Client: The target is the gliding motility lipoprotein GldH from Bacteroidales: MKQILHHSNNLLIALSVGLLFSLQSCGEKSVYNEYNKIATVGWDFGTPVRFETEINDTLSAYDITIQVRNNTDYAYQNFWIFVESTSPSGIVAKDTLEFLLADNTGKWLGKGISSTKEISGLYLENIKFPELGTYSFSLYQGMRSASLKGIESVGLRIVKRQ

The starting minibinder is: MYYIFGGKKFKTKEEAYNYVVERYNEAAEEDEDYSFEKEEYPNFLRVKIYTKYMRIAIEIYEVEE

In silico complex, binder last:
């Protein structure tokens, strides 16, 4: 049984820890963080990778990050992605991204110890979602290849800004 | 007619462009410098953003009221 008088400091620490857990919960604004694997046979030109997230706040600003994981089978320095987003009411936005996956010497720029490398690209910064509800994001490879090899997965991360 | 980006409406392409630049510059970390290019078309604005690992092309279309 722990001593009661040391309990005053332990009680304050425990209350502070409990309060910190509550404050930590209030401070976390992560909304969505998912990866989708790409078929090992290749990423088909006409087949999107889809992400869906629920937005319940039109007043806060968000950052949207796209992650790309490639392996050594990837044949190029750059990687094009077409992003198509659809709002709950059906409003469509289309954007084009170019990732730099390797430098001019062929060295992979992504992070990782294994043969799989990851780059995180900050796609949209400090933006608001105009509608409440489900937003979808469809990502297409844009490399003019019928079946693109060497992309293992792509991720979408949405974080609420404070 | 107006333009929409980031949940906000703009009367002109220039206002929309300036807002995009402001959003990215406000979010940039201390040692990050982004660069921007503006391409104007009759019915849309394309904003190119150059970051460390990415080139981003955002297209902002004209919408009728």
């Amino acid at each position: 049984m722990k001593q009661i008088l040391h309990h005053s400091n332990n009680l304050l620490i425990a209350l502070s820890v409990g309060l910190l857990f509550s404050l930590q919960s209030c401070g976390e604004k992560s909304v969505y963080n998912e990866y989708n694997k790409i078929a090992t046979v290749g990423w088909d030109f006409g087949t999107p990778v889809r992400f869906e997230t629920e937005i319940n706040d039109t007043l806060s600003a968000y950052d949207i990050t796209i992650q790309v994981r490639n392996n050594t089978d990837y044949a190029y320095q750059n990687f094009w992605i077409f992003v198509e987003s659809t709002s709950p009411s059906g409003i469509v936005a289309k954007d084009t991204l170019e990732f730099l996956l390797a430098d001019n010497t062929g060295k992979w720029l992504g992070k990782g110890i294994s043969s799989t490398k990851e780059i995180s690209g900050l796609y949209l910064e400090n933006i608001k979602f105009p509608e409440l509800g489900t937003y979808s994001f469809s990502l297409y490879q844009g490399m003019r290849s019928a079946s693109l090899k060497g992309i293992e997965s792509v991720g979408l991360r949405i974080v609420k800004r404070q | 007619m107006y333009y929409i980006f980031g949940g906000k409406k703009f009367k002109t392409k220039e206002e929309a462009y300036n807002y995009v630049v402001e959003r990215y510059n406000e979010a940039a970390e201390e040692d990050e410098d982004y660069s921007f290019e503006k391409e104007e078309y009759p019915n849309f604005l394309r904003v190119k953003i150059y970051t460390k690992y990415m080139r981003i092309a955002i297209e902002i279309y004209e919408v009728e009221e």

Consultant: Every structure and outcome here comes from a computer model of the complex, not from measurement.

Client: The opening round edits the binder with Y24H, A27P and I58L. Helix residues Y24 and A27 touch target E125, Y24 also hydrogen-bonds to target Y123's backbone, and strand residue I58 rests on target D95. Would this variant bind less well than the starting design?

Consultant: No, it is predicted to bind about as well, so the start remains the incumbent. H24 bonds to E125's backbone instead, P27 only grazes E125, and L58 adds target L124. Binder E26 gains a salt bridge to target R161, while binder M54 loses target L97. The gains and losses may cancel.

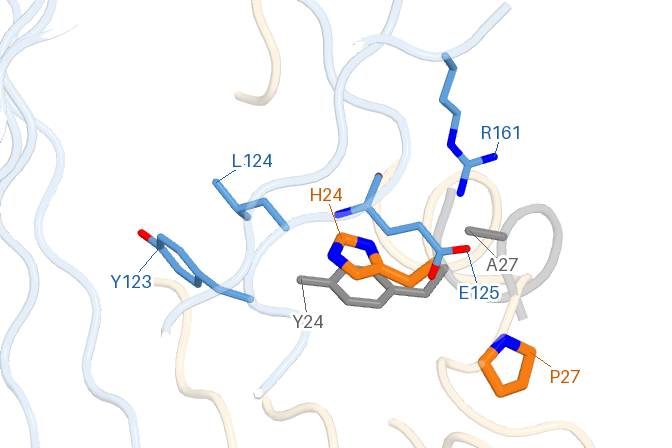
Y24H and A27P near target Y123, L124, E125 and R161, with old side chains gray, new ones orange and target residues blue. Throughout, dashed lines are the polar contacts of just the one model drawn; the text follows the consensus of the predictions, so the two can differ.

Client: Next come F5L and I56Y. Both are strand residues: F5 lies against target L124 and I127, and I56 against target L97 and Y123. Do these edits impair binding?

Consultant: Yes, predicted binding is badly impaired, with no reliable placement of the binder. Leucine may underfill one hydrophobic patch, or tyrosine may crowd the other.

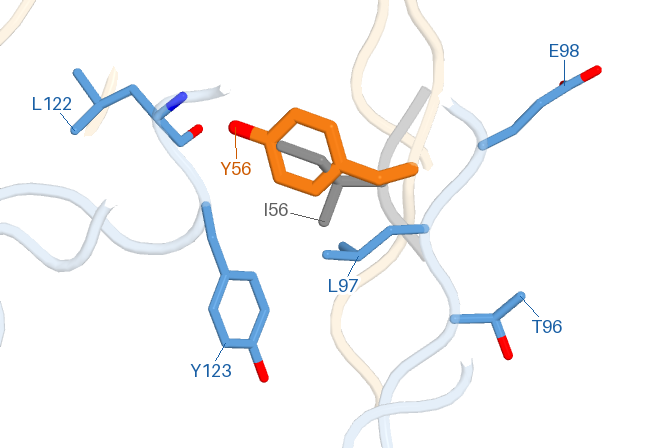
I56Y overlaid on the earlier pose, near target L97 and Y123.

Client: Consider Y34I and E59Q. Loop residue Y34 touches and hydrogen-bonds to target E125, and strand residue E59 makes a backbone bond with target D95. Is this an improvement?

Consultant: No, it's a predicted step backward. Q59 keeps its bond and adds one to target K94's backbone, but I34 makes no lasting contact. Losing the tyrosine's hold on E125 is a plausible cause.

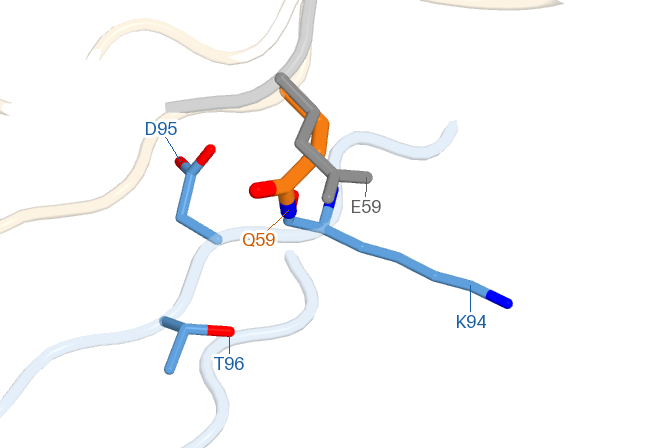
E59Q beside target K94, D95 and T96.

Client: Now F5Y and N25D. F5 touches target L124 and I127, while helix residue N25 has no regular contact. Is this an upgrade?

Consultant: Yes, a large predicted upgrade, and it becomes the incumbent. Y5 keeps I127, and D25 just brushes target E125. Binder R23 gains a bond to target N126's backbone, binder E26 pairs with target R161, and binder M54 reaches target L122. Binder G6 and G7 lose their backbone bonds to target K128, and binder A27 its packing on E125. The binder seems to settle differently, but neither edit can be credited alone.

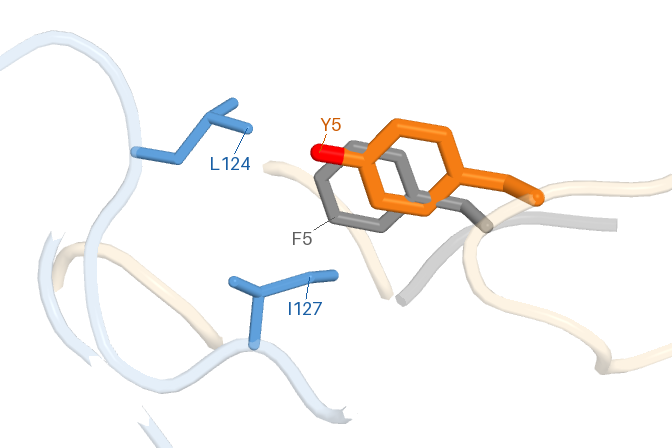
F5Y beside target L124 and I127.

Client: Take R23F and K52E. Helix residue R23 bonds to target N126's backbone, and loop residue K52 grazes target L100. Would this bind less well than the incumbent?

Consultant: Yes, far less well in the prediction, which finds no dependable arrangement. Phenylalanine cannot replace arginine's hydrogen bond, though the charge reversal at 52 may also matter.

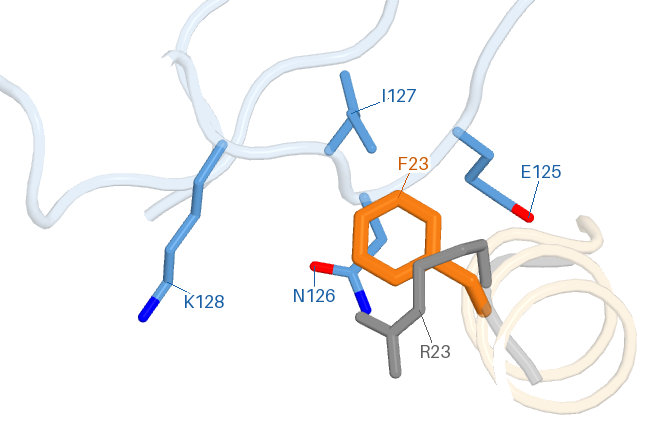
R23F overlaid on the earlier pose, near target E125, N126, I127 and K128.

Client: Then Y24I and Y53V. Y24 bonds to target Y123's backbone and touches target E125. Loop residue Y53 pairs backbones with target L100 and leans on target L109 and I119. Do these impair binding?

Consultant: Yes, severely, according to the model, and the binder's position becomes uncertain. Isoleucine lacks Y24's hydroxyl, and valine may be too short to reach L109.

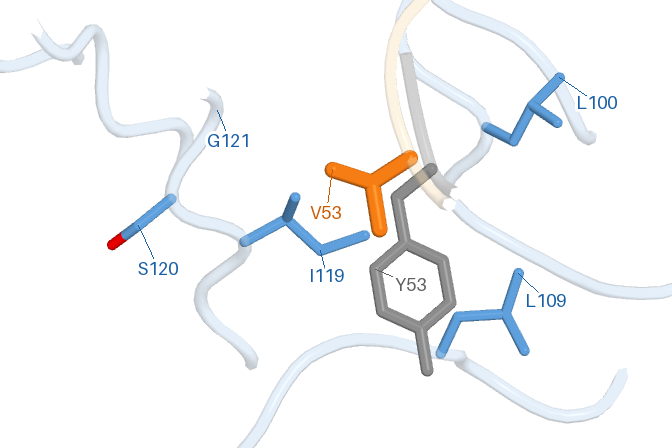
Y53V overlaid on the earlier pose, near target L100, L109 and I119.

Client: What about R55Q and E59G? Strand residue R55 meets target E98 through backbone pairing, packing and a salt bridge, while E59 now only skims target K94 and D95. Is this an improvement?

Consultant: No, it's a big predicted step backward, with no trustworthy complex. Glutamine gives up the charge pairing and glycine tends to loosen a strand, so either could be responsible.

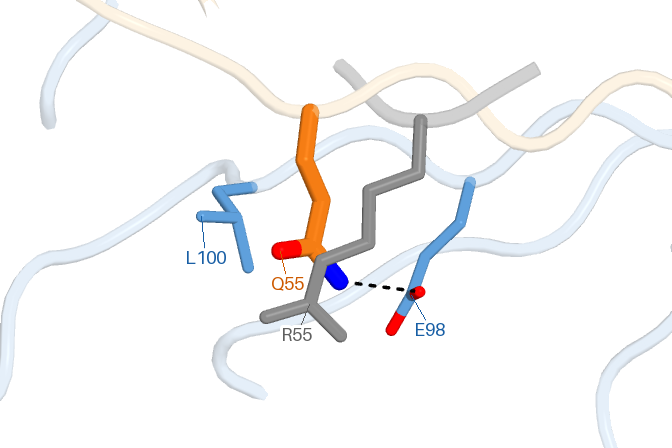
R55Q near target E98 and L100.

Client: The next round has R23E and Y24F, at the residues that bond to the backbones of target N126 and Y123, respectively. Is it an upgrade?

Consultant: No, it's a steep predicted downgrade. E23 bonds to N126 but puts a negative charge beside target E125. F24 rests on target L122 and E125 without the Y123 bond, and binder E26 loses target R161. Repulsion and the missing hydroxyl may outweigh the small gains elsewhere.

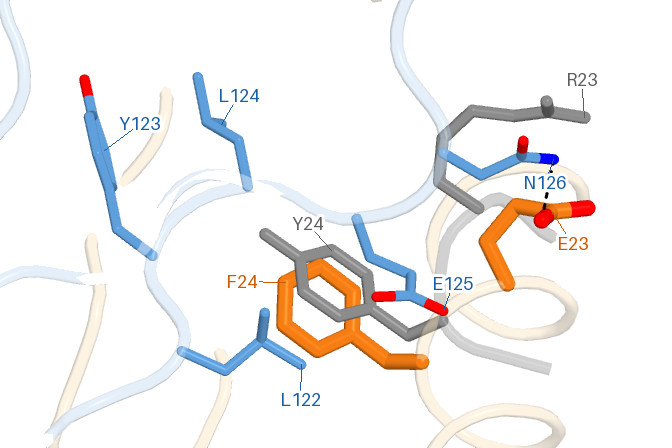
Y24F and R23E near target L122, Y123, E125 and N126.

Client: Now R23E, T51L and M54P. R23 bonds to target N126, loop residue T51 has no regular contact, and strand residue M54 lies across target F99, G121 and L122. Would this bind less well?

Consultant: Yes, much less well by prediction, and no convincing pose emerges. Proline would remove methionine's long hydrophobic reach and could distort the strand, but R23E is also suspect.

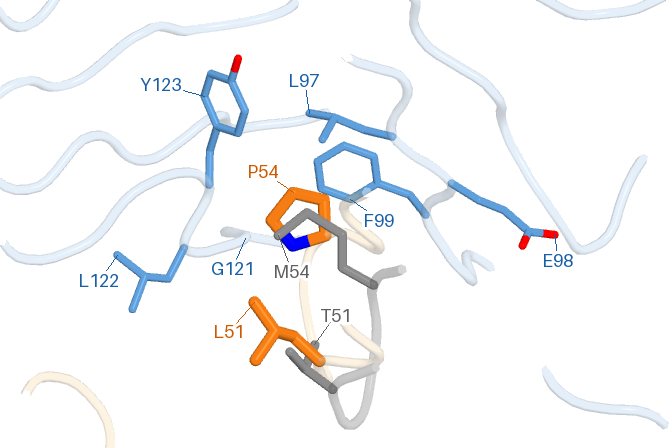
M54P and T51L overlaid on the earlier pose, near target F99, G121 and L122.

Client: Consider Y53E, I56N and I58A. Y53 touches target L100, L109 and I119, I56 touches target L97 and Y123, and I58 touches target D95. Do these impair binding?

Consultant: Yes, heavily in the model, which cannot place the binder with confidence. Polar or small side chains probably leave this largely hydrophobic surface poorly covered.

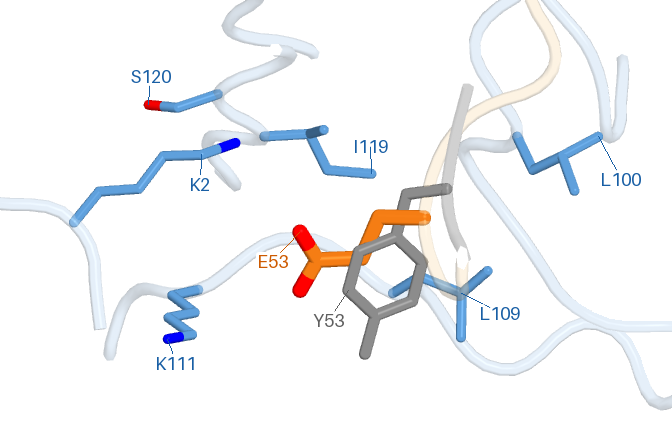
Y53E near target L100, L109 and I119.

Client: Next are R23I, E26N and Y53F. R23 bonds to target N126, and helix residue E26 pairs with target R161, though it sits near the like-charged target E125. Y53 touches target L100, L109 and I119. Is this an improvement?

Consultant: No, it's a predicted step backward. I23 only brushes the target, N26 trades the salt bridge for a backbone bond with E125, and F53 keeps L100 and L109 but not I119. The lost polar links from the helix may explain it.

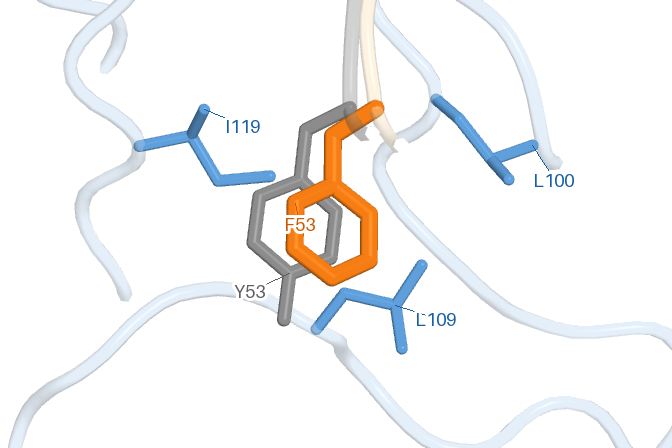
Y53F beside target L100, L109 and I119.

Client: Then R23P, E26I and I58M, at residues contacting target N126, R161 and D95, respectively. Is that an upgrade?

Consultant: No, the prediction is a major downgrade. P23 touches N126 without bonding, I26 loses contact, and M58 makes only glancing contacts. Binder Y5 shifts from target I127 to D95. Proline may disturb the helix just as the salt bridge disappears.

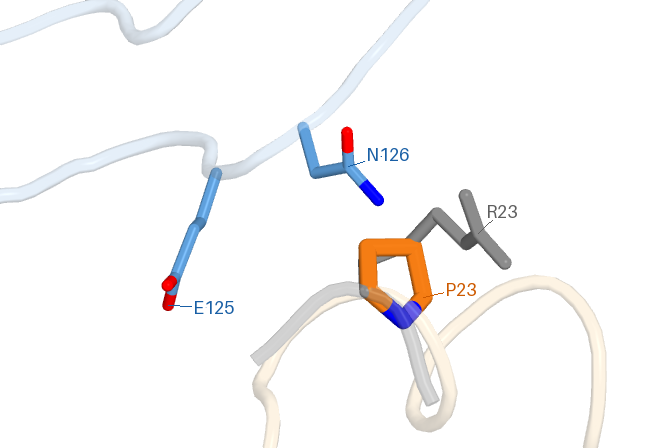
R23P beside target E125 and N126.

Client: Take R23Q alone, again replacing the arginine that bonds to target N126's backbone. Would it bind less well?

Consultant: No, it is predicted to bind better and becomes the incumbent. Q23 also hydrogen-bonds to N126, and this time the gain belongs to a single edit. A shorter, neutral amide may suit that asparagine while avoiding glutamate's repulsion from target E125.

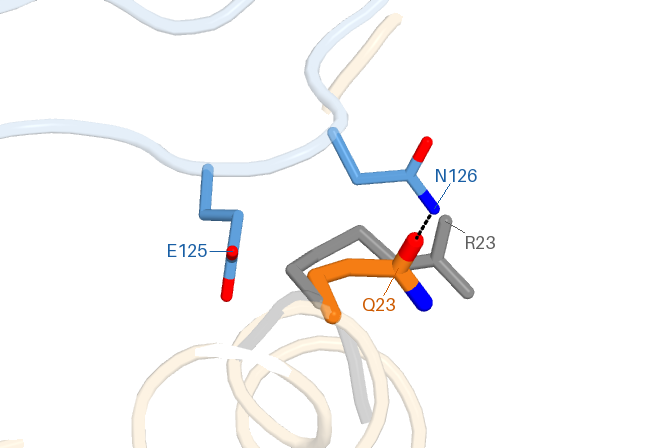
R23Q beside target E125 and N126.

Client: Now Y5F and Q23E. Y5 rests on target I127, and Q23 bonds to target N126. Do these impair binding?

Consultant: Yes, predicted binding is sharply impaired. F5 touches I127 and target L124, and E23 still bonds to N126, but binder E26 loses target R161. An acid near target E125 may again be costly, although undoing F5Y could contribute too.

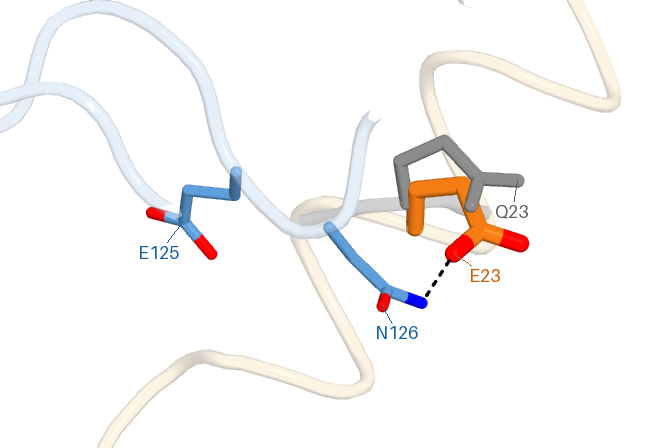
Q23E beside target E125 and N126.

Client: What about A27Y and I58Y? A27 makes a backbone bond with target E125, and I58 rests on target D95. Is this an improvement?

Consultant: No, it's a long step backward in the prediction, leaving the binding pose unresolved. One or both rings may be too bulky for the space.

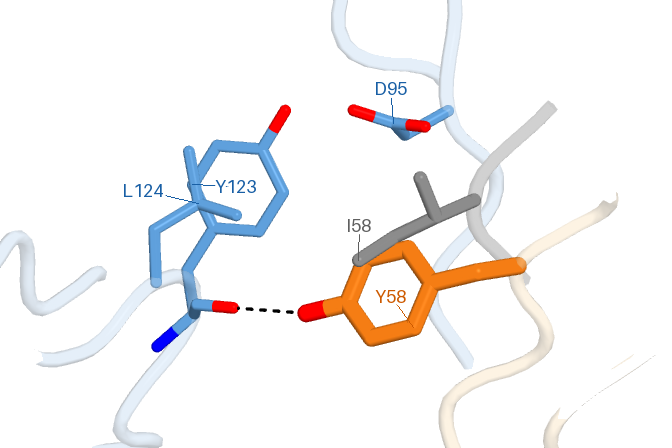
I58Y near target D95, Y123 and L124.

Client: Next is E59N alone, where E59 makes a backbone bond with target D95. Is it an upgrade?

Consultant: No, it's a predicted sideways move, so the incumbent stays. N59 keeps that bond and adds one to target K94's backbone. The main chain probably matters more here than the charge.

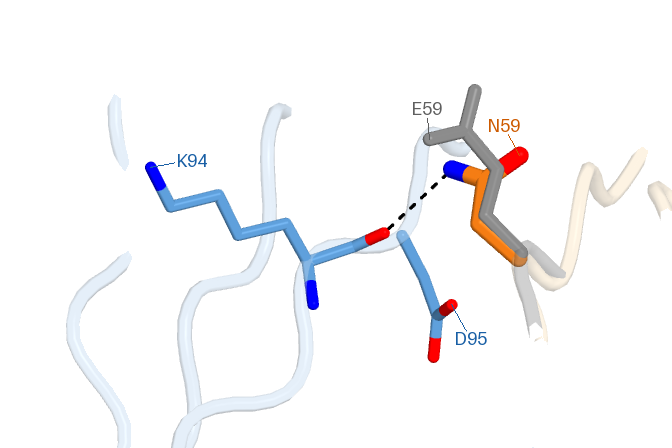
E59N beside target K94 and D95.

Client: Consider Y2V, F44R and Y53L. Y2, in a loop, and F44, in a strand, have no regular target contact. Y53 pairs backbones with target L100 and touches target L109. Would this bind less well?

Consultant: No, it is expected to bind better and takes over as the incumbent. L53 keeps both contacts, V2 and R44 make no lasting ones, and binder M54 regains target L97. Leucine seems sufficient at 53, but the contacts don't reveal which edit helps.

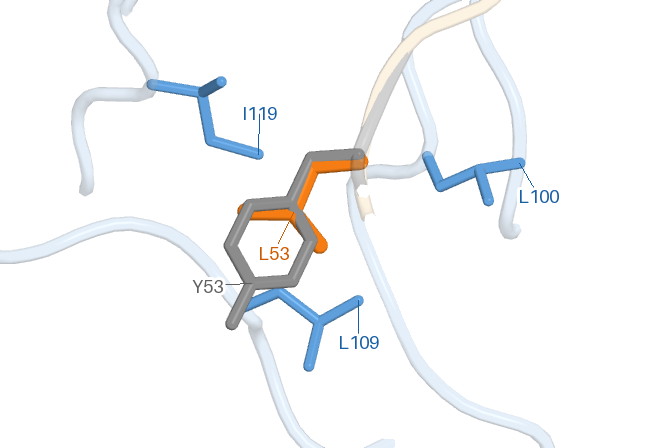
Y53L beside target L100, L109 and I119.

Client: Then Y5D and E59P. Y5 rests on target I127, and E59 makes its backbone bond with target D95. Do these impair binding?

Consultant: Yes, greatly, by prediction. D5 loses contact, P59 touches target K94 without the D95 bond, and binder Q23 lets go of target N126. Aspartate is likely a poor partner for isoleucine, and proline has no backbone NH to donate.

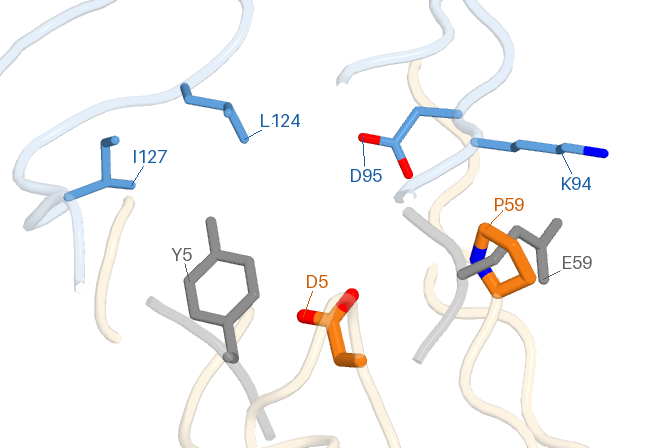
E59P and Y5D near target K94, D95, L124 and I127.

Client: Which design comes out best overall?

Consultant: The incumbent carrying Y2V, F5Y, R23Q, N25D, F44R and Y53L, which has a confidently modelled interface and is predicted to bind far better than the start: MVYIYGGKKFKTKEEAYNYVVEQYDEAAEEDEDYSFEKEEYPNRLRVKIYTKLMRIAIEIYEVEE

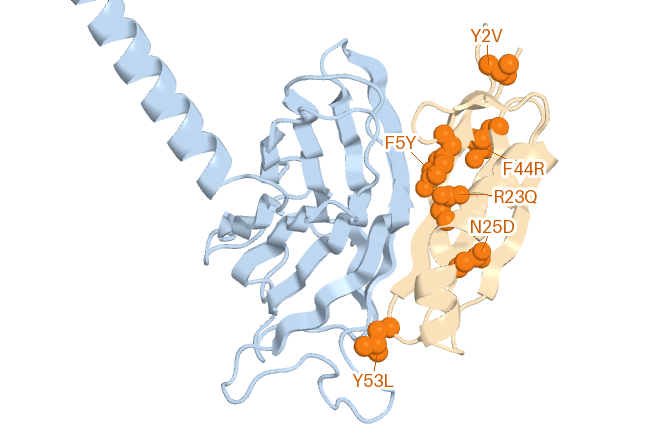
The final complex, with the target pale blue, the binder pale orange and side chains that differ from the start as orange spheres.

Client: What does this target want from a binder?

Consultant: The predictions favor backbone pairing from binder residues 53, 55, 57 and 59 to target L100, E98, T96 and D95. Along that stretch they favor leucine or tyrosine at 53 against target L109, methionine at 54 over the patch around target F99, and arginine at 55 for target E98. Isoleucine suits 56, against target L97 and Y123, and 58, against D95. Position 59 accepts glutamate or asparagine.

On the binder's helix, they favor glutamine at 23 for target N126, tyrosine at 24 for Y123's backbone, glutamate at 26 for target R161, and a small residue at 27 beside target E125. Tyrosine at binder position 5 covers target I127.

They disfavor acidic or hydrophobic residues at 23, proline or glycine in the pairing strand, polar replacements for the hydrophobic contacts, and bulky rings at 27, 56 or 58. Those warnings come from combined edits, so the blame on any one position remains an inference.